# A nanobody against a helical patch on an anti-anti-sigma factor

An exposed isoleucine sits on a helix of this anti-anti-sigma factor from Actinomadura luteofluorescens, with two phenylalanines beside it and charged residues around the rim. This patch is where the nanobody is modelled to sit. All the complexes here are predicted, and each outcome comes from a calculated assessment of the interface rather than a measurement.

Target sequence: MIVVTAVLNVAAQRHGSWRVLVVSGDLDVATAPRLVDYLAGASWTDPPPRIALELSGLRFCGAAGLRAFVDGWERAASLGGDLVLVAPPRRVVEFLGIFRADHITIADAVTDLPQ

Starting nanobody: EVQLVESGGGLVQPGGSLRLSCAASGRLTSSMYFGWFRQAPGKGRELVASISSGDGSTYYPDSVEGRFTISRDNAKRMVYLQMNSLRAEDTAVYYCAAFEMSEYSGISEYWGQGTQVTVSS

Computed backbone of the complex, before any changes:
């Protein structure tokens, strides 16, 4: 039997004052902890943290993924920083509204982030 | 399983009002959210309103804020969309949908068949 494991890729970059995490693949209960680890690493060396999640390559986002976005935003905000979603799939935007997490800023591209 | 049936669509003049209804049946829980979506010809489906079964909190995108109101009647198992100040760009098929988040299976989605709203200018 071939076991197919959900795949999540996260690549860290910088854009000005922003730490950019380029996220692609599937974000579910099995993969969300990996994103959480990247968020922890990205936030804490440069307060106040300015984190951008680039989501144009995200194919699937379950409840665990939405939770990671919310928790990451709350932690960044608590440190005087921010977390922004860049180019999220329409389904992610809709679920943020439905589940009342629409306070998280959305941008169309990394180049639109304020410096 | 949840079943949703929309009604109340029709032809209306710009500036007019229309009330859509969604009859919900099956296993409804307090953890569900209801939403109204619309799809205009040649465009993707977009959310226009949602309401929580739990605390009744609502969400509206900017394009309809102040003009559309979602509400529900728990006793009748109905969800409503009141649409006021209608514009030509509101012309679309409107769908009722229900969503439930589960830690084991992600997001469950249930959709109605849709009801046509036409705003003729």
């Amino acid at each position: 039997m071939i076991v197919v494991t959900a795949v999540l890729n996260v690549a860290a970059q910088r854009h000005g004052s922003w730490r950019v995490l380029v996220v692609s693949g599937d974000l579910d209960v099995a993969t969300a902890p990996r994103l959480v680890d990247y968020l922890a690493g990205a936030s804490w060396t440069d307060p106040p943290p300015r984190i951008a999640l680039e989501l144009s390559g995200l194919r699937f986002c379950g409840a665990a993924g939405l939770r990671a976005f919310v928790d990451g935003w709350e932690r960044a905000a608590s440190l005087g920083g921010d977390l922004v979603l860049v180019a999220p799939p329409r389904r992610v935007v809709e679920f943020l509204g439905i589940f009342r997490a629409d306070h998280i800023t959305i941008a169309d591209a990394v180049t639109d982030l304020p410096q | 399983e949840v079943q949703l049936v929309e009604s109340g669509g029709g032809l209306v003049q710009p500036g007019g009002s229309l009330r859509l209804s969604c009859a919900a049946s099956g296993r409804l829980t307090s953890s569900m959210y209801f939403g109204w979506f619309r799809q205009a010809p040649g465009k993707g489906r977009e959310l226009v309103a949602s309401i929580s079964s739990g605390d009744g909190s609502t969400y509206y995108p900017d394009s309809v804020e102040g003009r559309f109101t979602i509400s529900r009647d728990n006793a009748k198992r109905m969800v409503y969309l009141q649409m006021n100040s209608l514009r030509a760009e509101d012309t679309a098929v409107y769908y009722c949908a229900a969503f439930e988040m589960s830690e084991y299976s992600g997001i469950s989605e249930y959709w109605g068949q849709g009801t046509q709203v036409t705003v003729s200018s």

Numbering runs sequentially along each chain, without an antibody scheme. Mutations are always in the binder, and each round is compared with the baseline, the best design up to that point.

At the start, binder Y33, F37, L47, S50 and F99 surround that isoleucine, target I98. From CDR3, F99, M101 and I107 together cover target F95 and F99, while binder E109 forms a salt bridge with target R91.

## CDR2 and the hydrophobic face of CDR3

Round 1 combines T58->D, Y59->N and I107->W, and computed binding goes down. In the baseline, binder T58 makes a backbone hydrogen bond to target R100, binder Y59 rests against target G97 and D102, and binder I107 lies on target F95 and F99. Asparagine offers less surface than tyrosine, and tryptophan may be too bulky for the isoleucine's place, but the variant has no reliable pose in which to check either idea.

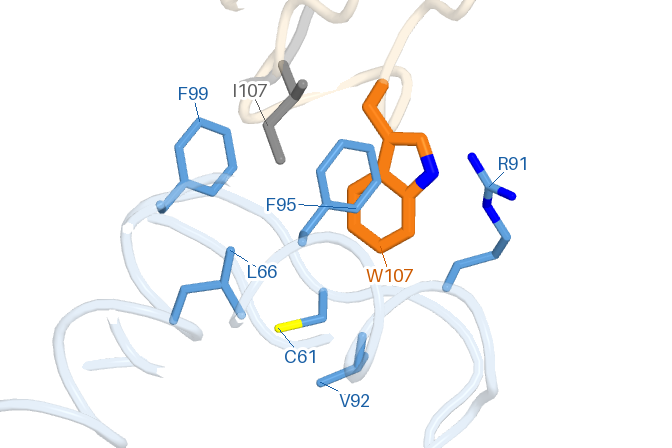
I107->W is shown near target L66, R91, F95 and F99, with the old side chain gray, the new one orange and target residues blue. Dashes in these pictures mark polar contacts in a single prediction; the text goes by what most predictions agree on, which may be fewer bonds.

Round 2, with Y59->E, M101->Y, S102->A and I107->V, scores below the baseline. Binder M101 had been lying against target A63 and F99, with binder S102 just grazing target A63. The new complex is uncertain, so I can only infer that glutamate at 59 is unwelcome beside target D102, or that a rigid tyrosine and a shorter valine fit the hydrophobic patch less well.

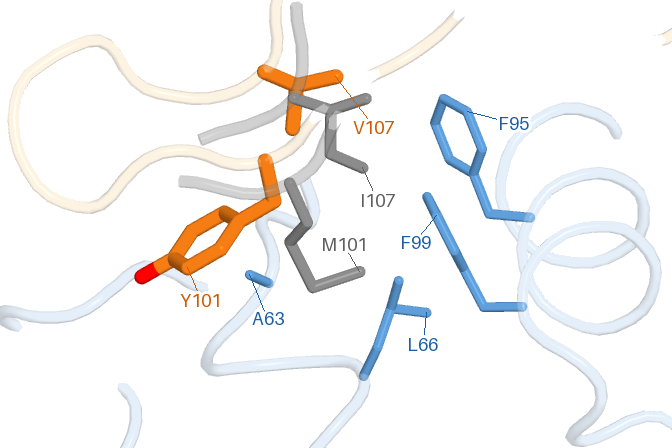
M101->Y and I107->V, with the variant laid onto the earlier pose, are shown near target A63, L66, F95 and F99.

## Loop positions around the contact surface

In round 3, L28->I, S53->L and E103->D are together favored by the calculation. None of these positions holds a steady contact with the target before or after, but binder M101 now also reaches target L66. A small adjustment of the loops could be responsible, though no single mutation can be credited. All three enter the baseline.

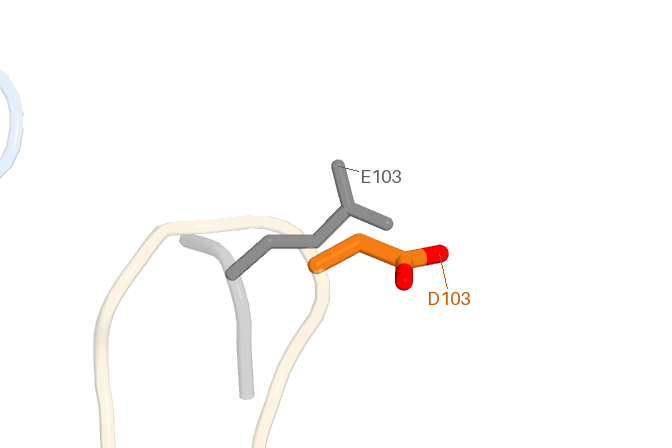
E103->D is shown, with no target residue close enough to draw.

Round 4 makes S105->E alone, and computed binding is essentially unchanged. Neither side chain engages the target consistently, so the added charge apparently has little to act on. The baseline keeps serine.

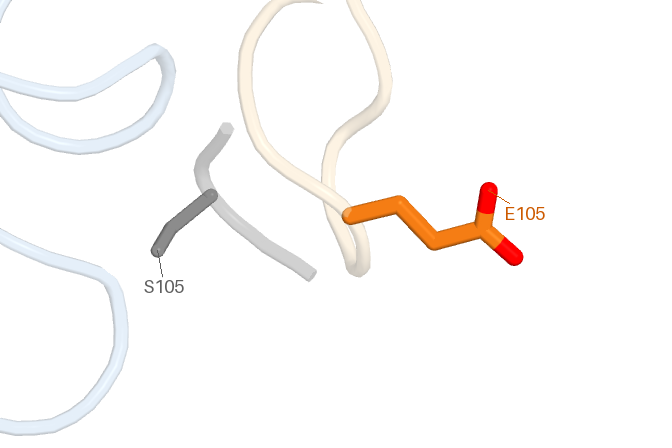
S105->E is shown with the old binder laid onto the new pose and no target residue within drawing range.

## Around target R91

Round 5 brings S52->T, Y59->R, M101->V and E109->Y, and scores far below the baseline. Binder S52 had no regular partner, but the other mutations replace the ring on target G97 and D102, shorten the side chain spanning target A63, L66 and F99, and remove the charge paired with target R91. Any of these could matter, and the variant cannot be placed with confidence.

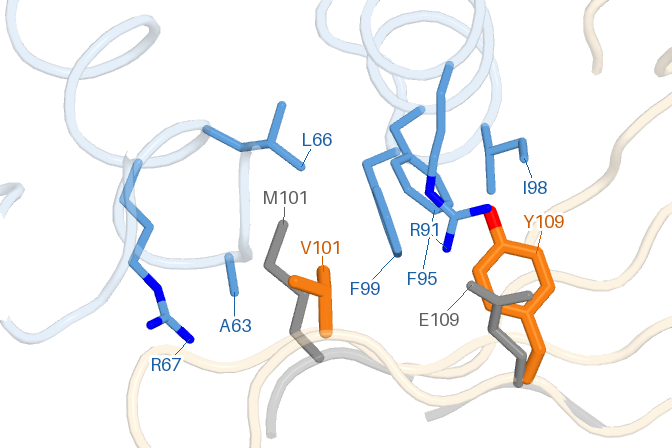
M101->V and E109->Y, with the variant laid onto the earlier pose, appear near target A63, L66, R91, F95 and F99.

Round 6 changes only E109->W, and the calculation disfavors it. The tryptophan finds target F95, but the salt bridge to target R91 is gone. Binder F99 and I107 both lose contact with target F99, and binder Y59 trades target D102 for target I98. The added aromatic contact seems a poor exchange for a charge pair that may also keep the central packing aligned.

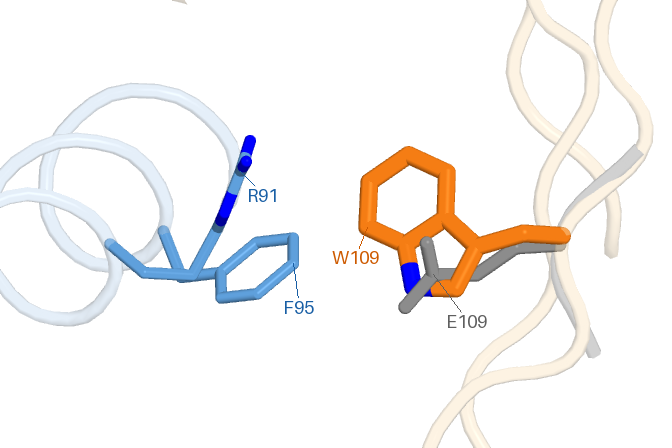
E109->W is shown beside target R91 and F95, with the old binder laid onto the new pose.

## The outer edge of CDR3

With I28->L, L53->S, D103->E and Y104->S in round 7, computed binding falls. This reverses round 3 and also removes a tyrosine. None of the four had a steady contact; now binder E103 brushes target V29 and R67, and binder S104 brushes target V29. Binder M101 loses target L66, which fits an indirect benefit from round 3, although Y104->S keeps this from being a clean reversal.

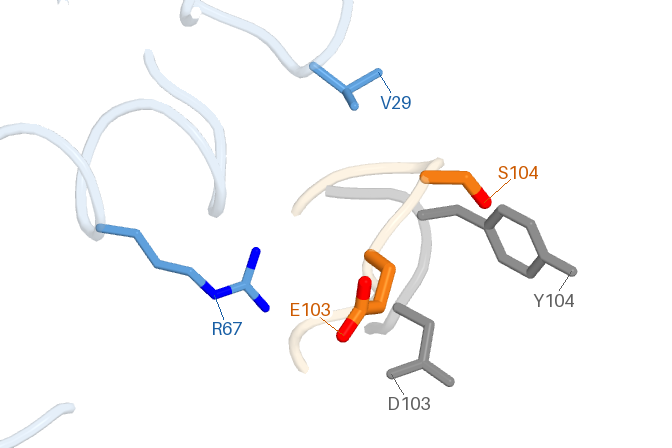
D103->E and Y104->S are shown with target V29 and R67.

## Around target I98 and R100

Round 8 introduces S50->F, F99->L and S105->D, which the calculation strongly disfavors. Binder S50 sits directly against target I98, binder F99 touches target F95, I98 and F99, and binder S105 has no stable partner. I suspect that a phenyl ring cannot fit where the serine was, but no dependable pose emerges to separate that from the other mutations.

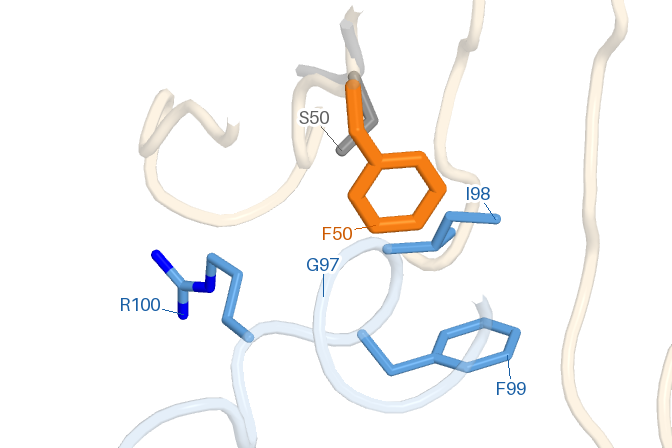
S50->F, with the variant laid onto the earlier pose, is shown near target G97, I98, F99 and R100.

Round 9 is the single mutation S57->Y, and computed binding goes up. The serine made a hydrogen bond to target R100. The tyrosine instead lies against that arginine and hydrogen bonds to target D102. A ring is a good partner for arginine's long side chain and flat head, and it carries the hydroxyl farther out. That apparently outweighs the loss of the contact between binder M101 and target L66, and Y57 is carried forward.

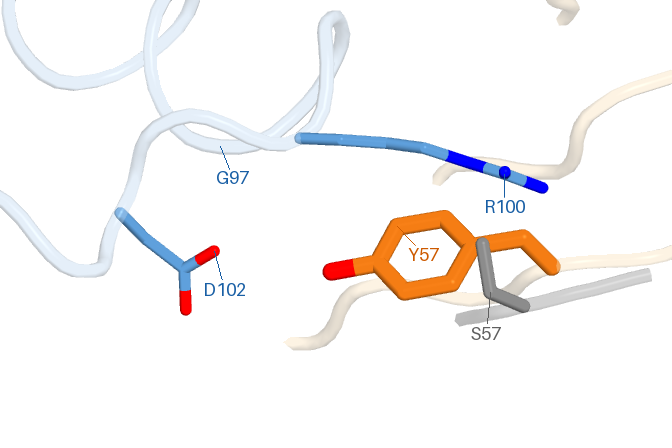
S57->Y is shown with target G97, R100 and D102.

## The central patch and its flanks

Round 10 makes F99->W, M101->W, G106->M and E109->S, and computed binding drops sharply. In this baseline, binder F99 covers target F95 and I98, binder M101 covers target A63 and F99, and binder G106 just reaches target A63. Enlarging all three plausibly overfills the interface, while serine gives up the salt bridge to target R91. The predicted arrangement is too uncertain to say more.

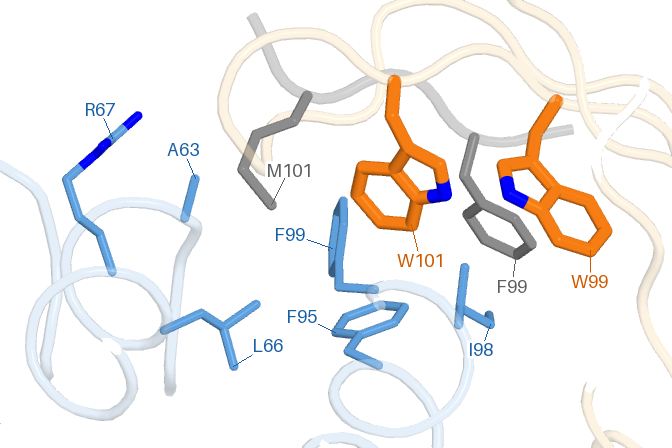
M101->W and F99->W are shown among target A63, L66, F95, I98 and F99.

In round 11, the combination F34->V, F99->I, S102->L and S105->E scores above the baseline. Binder position 99 keeps target F95 but exchanges target I98 for target F99, so a branched aliphatic side chain now meets both rings. Binder position 34 has no steady contact either way. Binder positions 102 and 105 lose, respectively, a glancing contact with target R67 and packing against target V29, while framework E46 gains a contact with target R90. The isoleucine is a tempting explanation, but it is not isolated. All four mutations join the baseline.

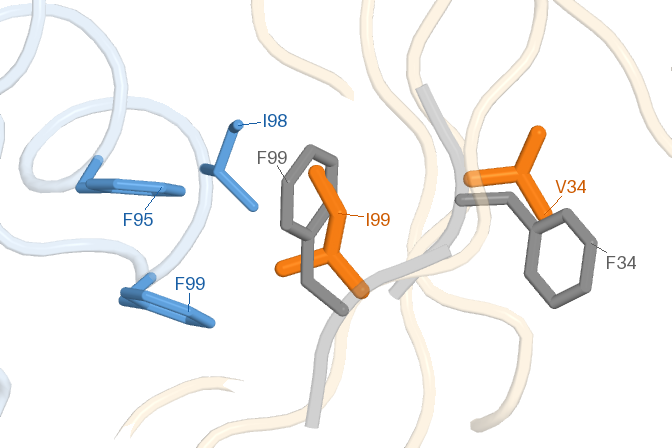
F99->I and F34->V are shown with target F95, I98 and F99.

Round 12 tries Y33->G, Y59->F, D103->G and G106->P, and lands far below the baseline. The glycines remove the CDR1 ring covering target I98 and F99, along with a salt bridge that binder D103 by now makes to target R67. Binder position 59 loses its hydroxyl beside target G97 and D102, and proline may constrain the loop near target A63. With no trustworthy pose, the cost cannot be divided among them.

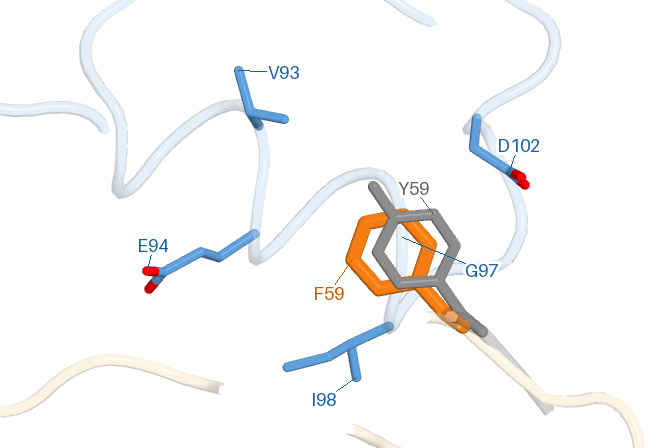
Y59->F is shown near target E94, G97, I98 and D102.

Round 13, with Y33->H, L102->I and I107->F, scores about level with the baseline. Histidine preserves the packing on target I98 and F99 and adds a hydrogen bond to the backbone of target I98. Binder position 102 remains without a steady partner. Binder F107 keeps target F95 and F99 and extends to target G62, A63 and L66. The contacts do not explain why this broader footprint brings no gain, and the mutations are not kept.

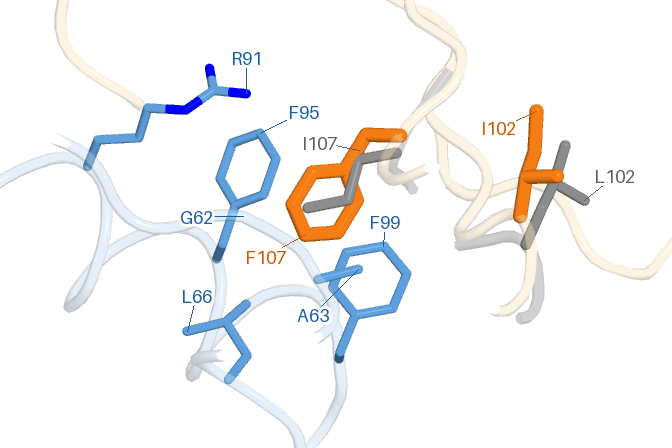
I107->F and L102->I are shown near target G62, A63, L66, F95 and F99.

Y33->G, Y59->H and E109->K make up round 14, and computed binding goes down steeply. The ring over target I98 and F99 is again removed, a smaller ring faces target G97 and D102, and a positive charge replaces the acidic partner of target R91. Lost packing and repulsion are both reasonable guesses, though the calculation settles on no convincing complex.

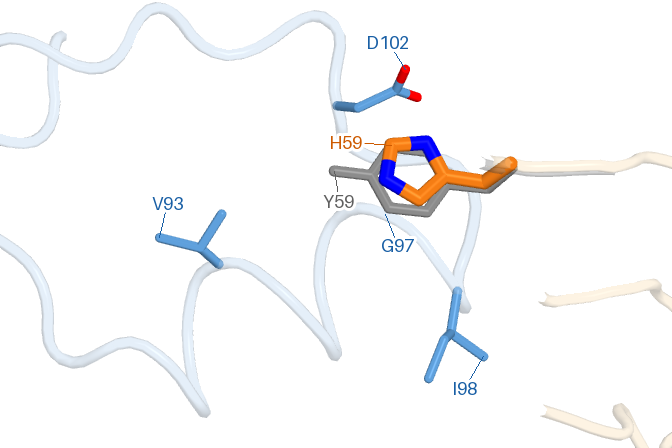
Y59->H, with the variant laid onto the earlier pose, is shown near target V93, G97, I98 and D102.

## CDR2 against the target loop

Round 15 tests Y57->R alone, and it is disfavored by the calculation. Arginine still lies against target R100, but it brings like charges together and loses the hydrogen bond to target D102. Despite the nearby aspartate, this spot seems to be dominated by the target's arginine.

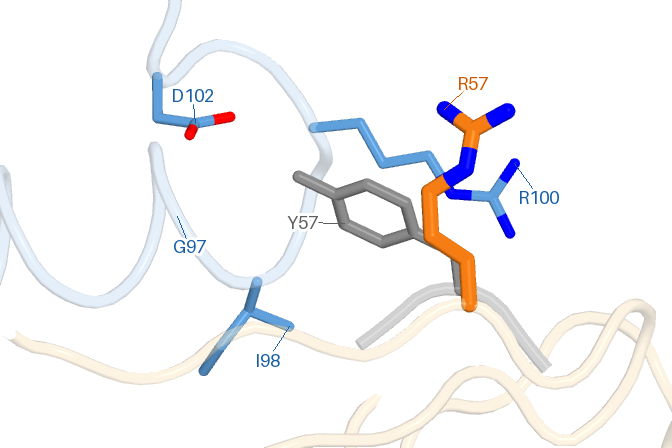
Y57->R is shown with target G97, I98, R100 and D102.

Round 16 is the reversal Y57->S, and computed binding decreases. Serine recovers its hydrogen bond to target R100 but gives up the ring packing and the bond to target D102. Binder D55 also loses its salt bridge to target R100, suggesting that the tyrosine helps position that arginine. This agrees with round 9, now in a different background.

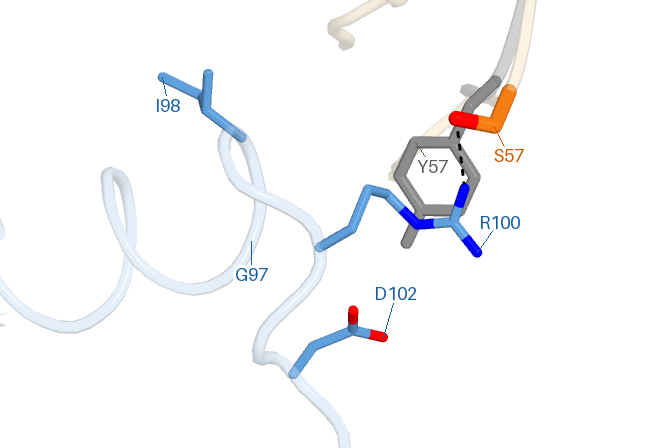
Y57->S is shown beside target G97, I98, R100 and D102.

## CDR1 and CDR3 over target F99

Round 17 combines Y33->V, M101->D and L102->W, and scores below the baseline. Valine holds target I98 but no longer reaches target F99. Aspartate only skims target F99, where methionine had covered both it and target A63. The tryptophan, unlike the leucine before it, engages target L66, R67, V70 and F99, while binder Y57 loses its hydrogen bond to target D102. The new packing apparently cannot make up for a smaller CDR1 side chain and a charge beside the hydrophobic patch.

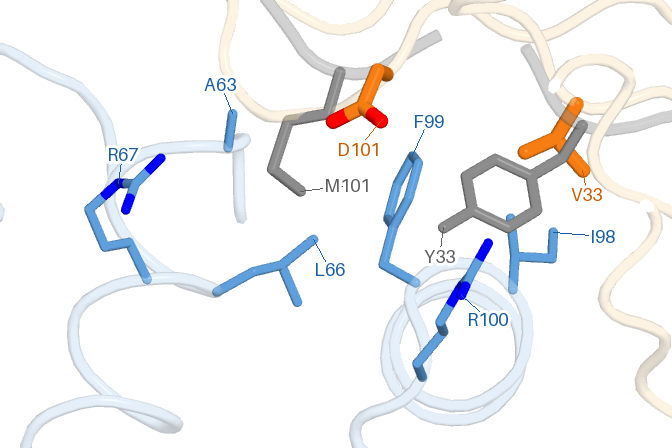
M101->D and Y33->V are shown near target A63, L66, R67, I98 and F99.

## The interface as a whole

The best design is the one from round 11, whose computed binding is far above that of the start. It carries L28->I, S53->L and E103->D from round 3, S57->Y from round 9, and F34->V, F99->I, S102->L and S105->E from round 11.

Final nanobody: EVQLVESGGGLVQPGGSLRLSCAASGRITSSMYVGWFRQAPGKGRELVASISLGDGYTYYPDSVEGRFTISRDNAKRMVYLQMNSLRAEDTAVYYCAAIEMLDYEGISEYWGQGTQVTVSS

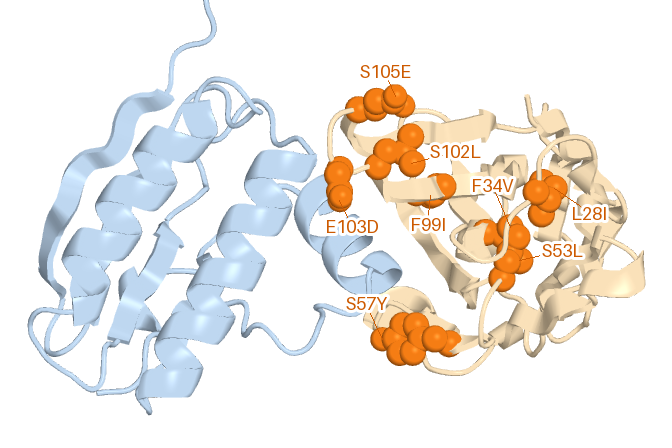
The whole final complex is shown with the target pale blue, the binder pale orange and the side chains that differ from the start as orange spheres.

The predictions favor a well-fitted hydrophobic cover over target F95, I98 and F99. The binder supplies it with a ring at 33, framework L47, isoleucines at 99 and 107, and a flexible methionine at 101. Histidine at 33 and phenylalanine at 107 are tolerated in the one combination tried.

At the rim, the predictions favor acidic side chains opposite the arginines: binder E109, D55 and D103 pair with target R91, R100 and R67, respectively. Framework R45 and E46 also meet target R90. Single mutations give the clearest support to glutamate at binder 109 and to tyrosine at binder 57, which spans target R100 and D102. Binder Y59 looks worth keeping too, since every variant that replaces it scores lower, though always with other mutations present.

The calculations argue against a positive charge at binder 57 and against trading the salt bridge at 109 for aromatic bulk. More tentatively, because the evidence comes from combined mutations, they disfavor losing the ring at 33, replacing the methionine at 101, putting a large residue at 50, or crowding the central patch with tryptophans.